An aspartate at the end of a β-strand, its side chain and backbone both open to a partner, marked the site on the target, a resolvase/invertase-type recombinase catalytic domain-containing protein. Beside the strand ran a helix bearing two adjacent arginines.

Target sequence: MAGVGTFEKCRKQIESGIKRRLKEGHNYIALDLPYFTKSEQSETDTYLKQLEERGFKVEISHMDSSKYGKVYW

Starting nanobody: QVQLQESGGGLVQAGGSLRLSCAASGSTDGIGSMGWYRQAPGKEREQVAGITSYGRTNYADSVKGRFTISRDNDTVYLQMNSLKPEDTAVYYCAATFQIGLGREDEYDYWGQGTQVTVSS

Co-folded model of the target and the binder:
Amino acid sequence: MAGVGTFEKCRKQIESGIKRRLKEGHNYIALDLPYFTKSEQSETDTYLKQLEERGFKVEISHMDSSKYGKVYW
Amino acid sequence: QVQLQESGGGLVQAGGSLRLSCAASGSTDGIGSMGWYRQAPGKEREQVAGITSYGRTNYADSVKGRFTISRDNDTVYLQMNSLKPEDTAVYYCAATFQIGLGREDEYDYWGQGTQVTVSS
């Protein structure tokens, strides 16, 4: 079942995870992103770009068929 | 620091059911994913099931249709139905602050394990 309202939940989880893993001395976080609707995909793309503007390096593998990625700092 | 404590293991006859529980305690705010792994004697540890904070799940092929993972905040459960002797193993709870179901090496916290023994 596709997740409803999952972008905001994912964004919050990503921010919390970054903060926690930074505190614990890690330098990246793995992302296994949920299936997105078209509108959520646009919001997701915007958020990932904002992360890059904040100084994070974002790598997304197989964006068309797989939603696995990593955010580095 | 996160501590994980499993419970619910035991001895059961083939065809029976067990429900495992795992409670996380300590600095648990923001746990992303939790999962269950198992290790039988002489075998490598394998993933049984995983669940994210937003409800995405996965299962090992050997348990699909028989086992169900569920989660209530920082407590994860594994309902095991139609148990077989080959399900005999120590079952470990694991947790990560990363996003998604991840590989075993992406789980940072592990419980001590609970023994499940299925007799024929």

Numbering was sequential along each chain, with no antibody scheme. Every structure and outcome here was a computed prediction, not a laboratory measurement.

At the start, the binder's CDR2 met that aspartate, target D32, while CDR3 paired with the strand and reached the arginines, target R20 and R21. Each step mutated the baseline, meaning the best design so far.

Step 1, I31L/R56M, ranked far higher and became the baseline. In CDR2, R56 had formed a salt bridge with target D32 and a hydrogen bond to the backbone of target L33; methionine instead rested against target P34, a natural nonpolar partner. CDR1 position 31 only grazed target Q13 before and after. The visible change was thus at 56, though neither mutation was tested alone.

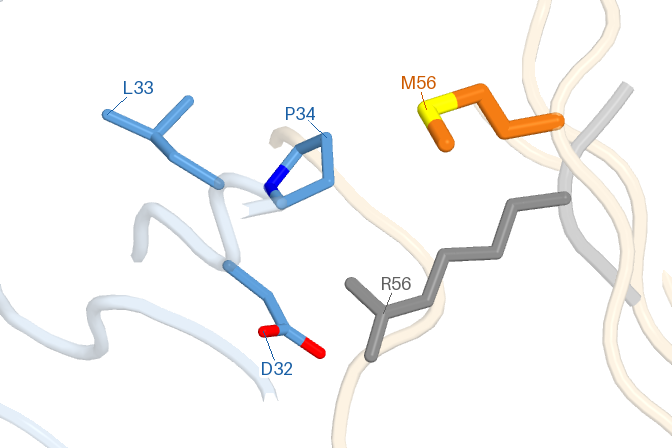
R56M beside target D32, L33 and P34, with the old side chain gray, the new one orange and target residues blue. Only one of the repeated predictions is pictured each time, with dashes for its possible hydrogen bonds; some don't hold up in repeat predictions, and the text doesn't count them.

Step 2, I99L, ranked higher and was kept. This CDR3 residue retained its backbone hydrogen bonds with target A30 and D32 and its packing against Q13, I14 and L31, but left I29. Binder G100 gained a backbone bond with target A30. Moving the side-chain branch away from the backbone may have let the loop lie more neatly along the strand.

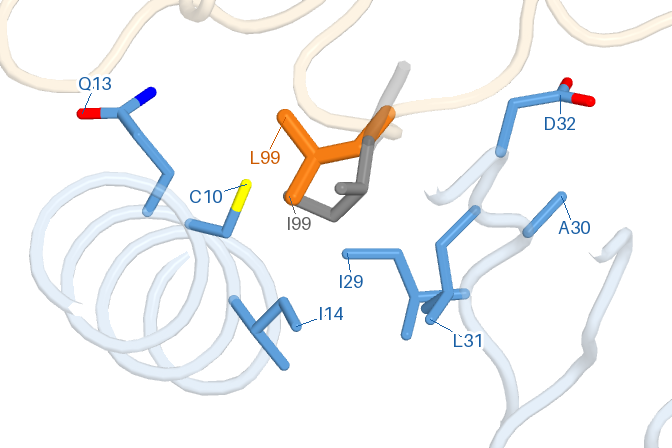
I99L among target Q13, I14, A30, L31 and D32.

In step 3, Y54F/G102V ranked higher, and both mutations were carried forward. Without its hydroxyl, the CDR2 ring lost a hydrogen bond to the target D32 backbone and shifted from target K9 and C10 to C10, Q13 and P34. In CDR3, V102 brushed target A30 where glycine had made no lasting contact, and E106 gained a hydrogen bond to target Y28 and a salt bridge with target K70.

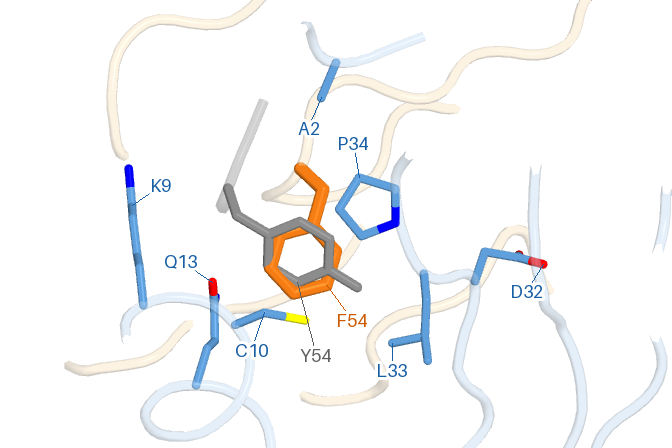
Y54F near target K9, C10, Q13, D32 and P34.

Step 4 combined F54R/M56R/Q98G/L99I and ranked far lower. The binder could not be placed reliably, leaving no new contacts to read. Two arginines replaced nonpolar residues next to target P34, and glycine removed a side chain lying against target R21, I29 and A30; either change could have contributed.

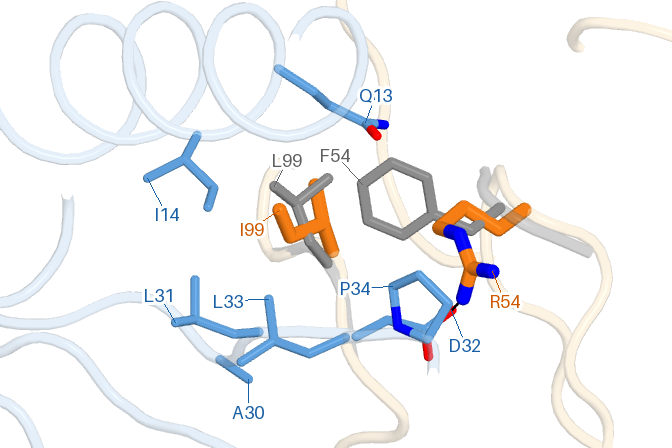
L99I and F54R with target Q13, I14, L31, D32 and P34.

Step 5, G55A/F97Y/L101Y/V102G, also ranked far lower. In CDR3, Y97 hydrogen-bonded to target R20 but lost the packing against R21, while Y101 added packing against target D32. Binder A55 and G102 made only glancing contact. Hydrogen bonds from binder S27 to target R20 and binder S53 to target Q13 disappeared, suggesting a poorer fit along the helix.

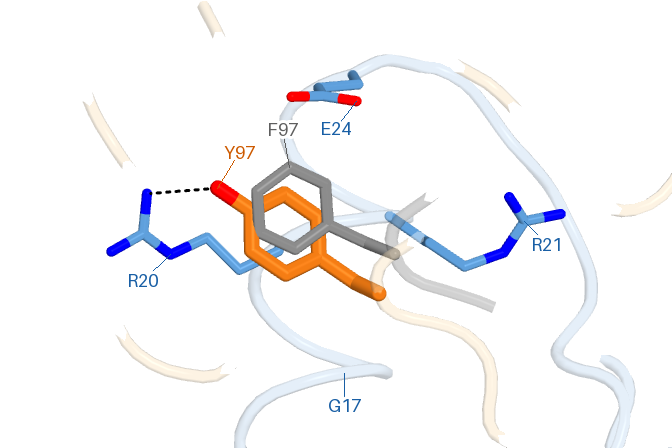
F97Y beside target G17, R20, R21 and E24.

With S27Y/F54H/G100K/D108T, step 6 ranked far lower. Binder H54 left the target C10/P34 patch for Y35. K100 lay against the strand but lost glycine's backbone bond with target A30. T108 gave up the salt bridge with target R21, and Y27 in CDR1 lost the backbone bond to target R20. With so many anchors gone, no single cause stood out.

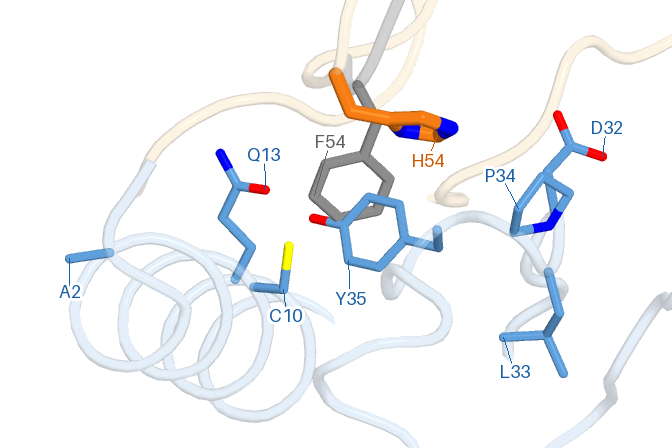
F54H with target C10, Q13, P34 and Y35.

Step 7, F54R/F97W, ranked far lower despite new polar contacts. R54 traded the ring's packing for a salt bridge with target D32 and hydrogen bonds, and W97 added a bond to target E24. However, binder L99 and L101 both lost their backbone bonds to target D32. The arginine may have engaged the aspartate at the expense of strand pairing.

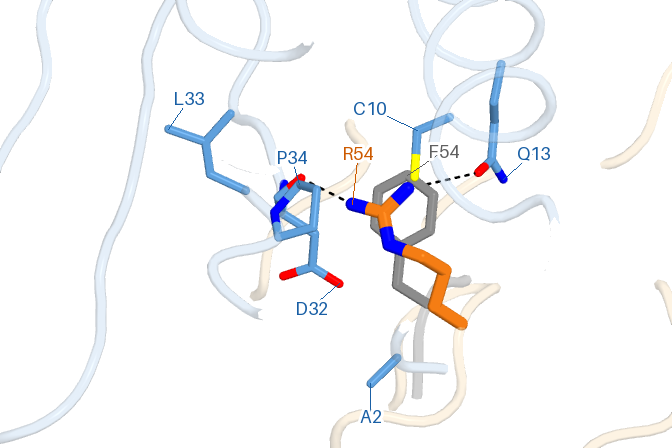
F54R near target C10, Q13, D32 and P34.

In step 8, G30Y/F54L ranked about level with the baseline and was not kept. Leucine held only target P34 of the ring's former partners, while Y30 in CDR1 spread over target K12, Q13 and S16, a surface glycine had hardly reached. A gain on the helix may have offset the reduced packing at 54.

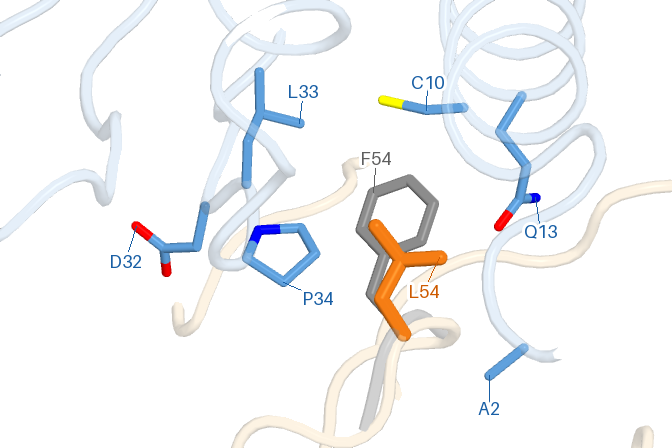
F54L beside target C10, Q13 and P34.

Step 9, D29E/G30A/G55K/L101V, ranked lower. Binder positions 29, 30 and 55 had little or no contact in either form. The clearest loss was the backbone bond from binder 101 to target D32, with valine merely skimming target A30, but its share of the result was not isolated.

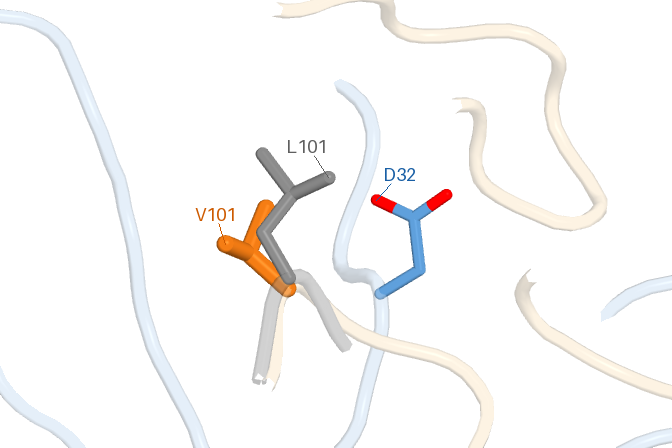
L101V next to target D32.

V102S alone, step 10, ranked far lower. Valine had only brushed target A30 and serine made no lasting contact, so direct contacts did not explain the size of the drop. Elsewhere, binder Q98 lost its packing against target I29 and A30, and binder E106 its salt bridge with target K70. Valine plausibly helped hold CDR3 in shape.

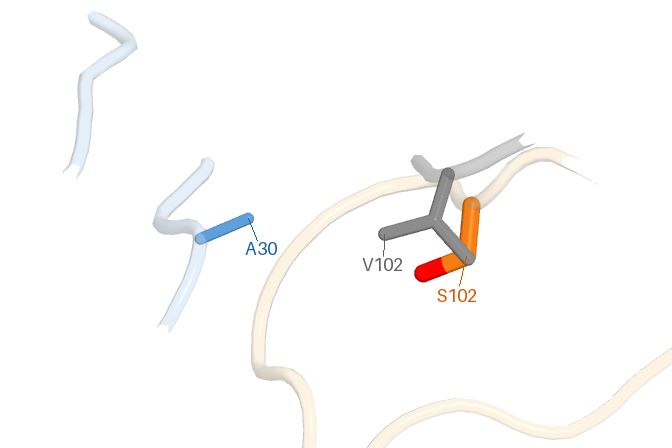
V102S next to target A30.

Step 11 altered CDR3 with F97S/L101V/R103P/E106W and ranked far lower. S97 still met both target arginines and added hydrogen bonds, and V101 this time kept the bond to target D32. W106 leaned on target Y28 but could not replace the salt bridge with K70, and the bridge from binder D108 to target R21 also went. P103 stayed off the target, though it may have constrained the loop.

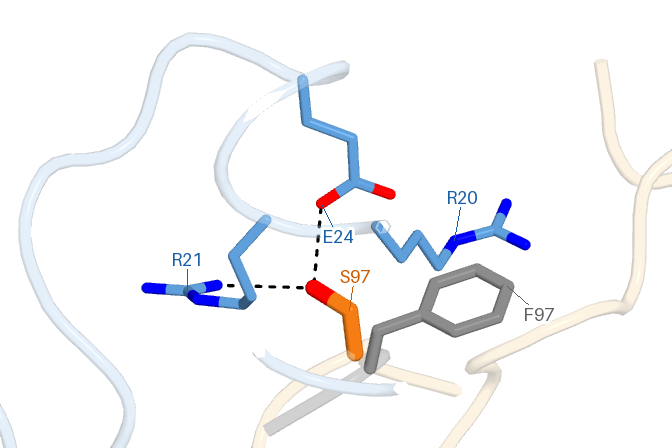
F97S with target R20, R21 and E24.

Step 12, T52I/F54W/G55K/Q98N, ranked higher and became the baseline. W54 packed against target C10, I14, D32, L33 and P34 and hydrogen-bonded to the D32 backbone, combining a broad ring with a donor such as tyrosine had offered. I52 added packing against target D32, which threonine had lacked, while K55 stayed clear. The shorter N98 left target I29 but gained a hydrogen bond to R21 and kept its hold on A30. The tryptophan was a plausible contributor, but the gain belonged to the set.

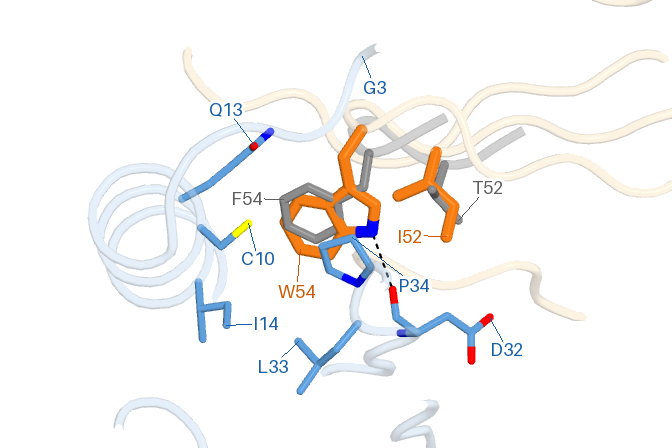
F54W and T52I among target C10, I14, D32, L33 and P34.

In step 13, F97W/E106P ranked far lower. W97 kept its packing against the target arginines and again bonded to target E24. Proline removed the glutamate's links to target Y28 and K70 and may also have distorted CDR3.

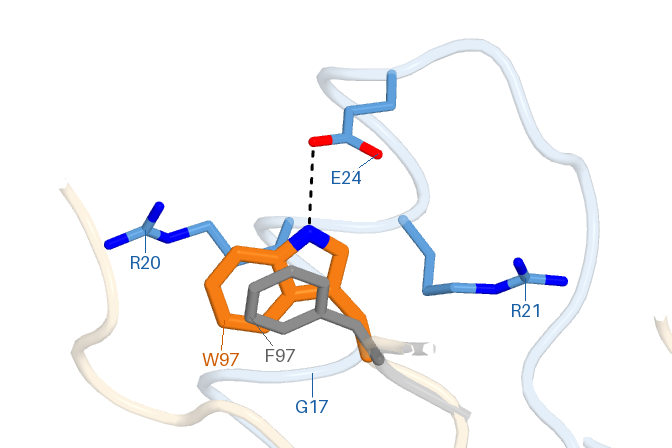
F97W beside target G17, R20, R21 and E24.

S53R/N98P, step 14, ranked far lower and gave no trustworthy binding geometry. Binder S53 had hydrogen-bonded to target Q13, and N98 to target R21 and A30. Arginine may have crowded the first site, while proline could donate no hydrogen bond at the second.

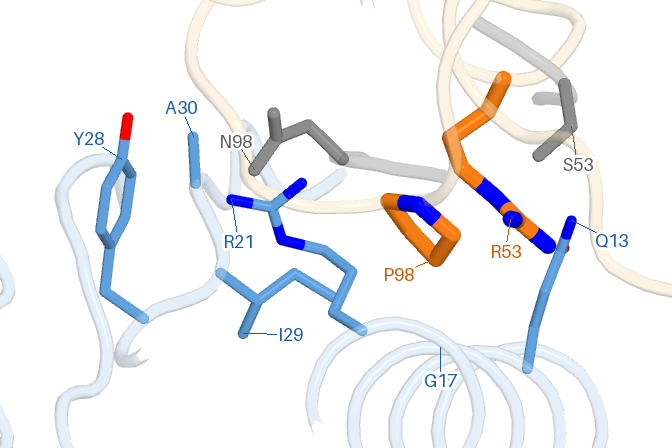
N98P and S53R, laid onto the earlier design's pose, with target Q13, R21, I29 and A30.

Step 15, G100S/V102S, ranked lower. S100 rested against target A30 without glycine's backbone bond, and S102 only grazed target D32. Binder W54 also lost its contacts with D32, and binder E106 moved its hydrogen bond from target Y28 to Y68, consistent with a shifted loop.

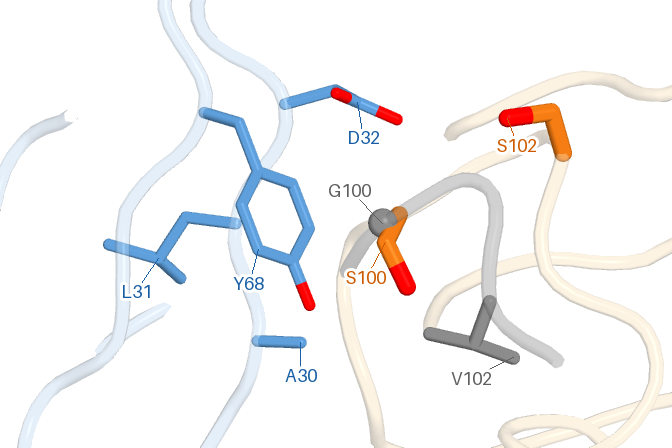
G100S and V102S near target A30, L31, D32 and Y68.

For step 16, N98Q/Y109K ranked lower. At the end of CDR3, K109 replaced tyrosine's hydrogen bond to target E24 with a salt bridge. Q98 regained target I29 but lost the hydrogen bond to R21. The bond from binder G100 to target A30 and the bridge from binder D108 to target R21 also vanished, and these losses apparently outweighed the new charge pair.

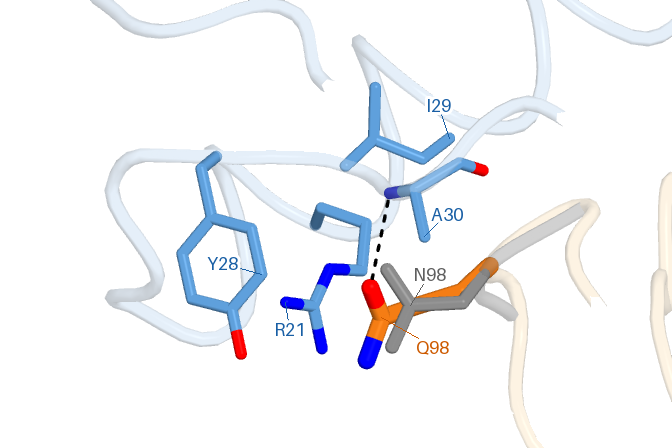
N98Q with target R21, Y28, I29 and A30.

The best design was that of step 12. It carried I31L/T52I/Y54W/G55K/R56M/Q98N/I99L/G102V, ranked far higher than the start, and had a confidently predicted interface.

Final sequence: QVQLQESGGGLVQAGGSLRLSCAASGSTDGLGSMGWYRQAPGKEREQVAGIISWKMTNYADSVKGRFTISRDNDTVYLQMNSLKPEDTAVYYCAATFNLGLVREDEYDYWGQGTQVTVSS

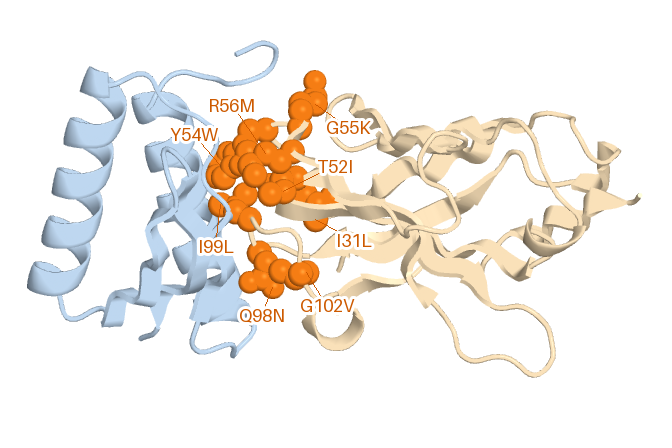
The final complex, with the target pale blue, the binder pale orange and side chains that differ from the start as orange spheres.

The predictions favored a binder whose CDR3 residues 99 to 101 made backbone bonds to target A30 and D32. Single mutations supported leucine over isoleucine at 99 and valine over serine at 102, even though that valine hardly met the target.

The other preferences were inferred from combined mutations. In CDR2, they pointed to a large, mostly nonpolar ring at 54 between target C10 and P34, flanked by nonpolar side chains at 52 and 56. In CDR3, they favored phenylalanine at 97 against the target arginines, an amide at 98, glycine at 100, and acids at 106 and 108 facing target K70 and R21. Designs ranked lower when they included arginine or histidine at binder 54, glycine or proline at 98, or a replacement for F97 or either acid. Above all, the predictions argued against adding side-chain hydrogen bonds or salt bridges at the cost of backbone pairing with the strand.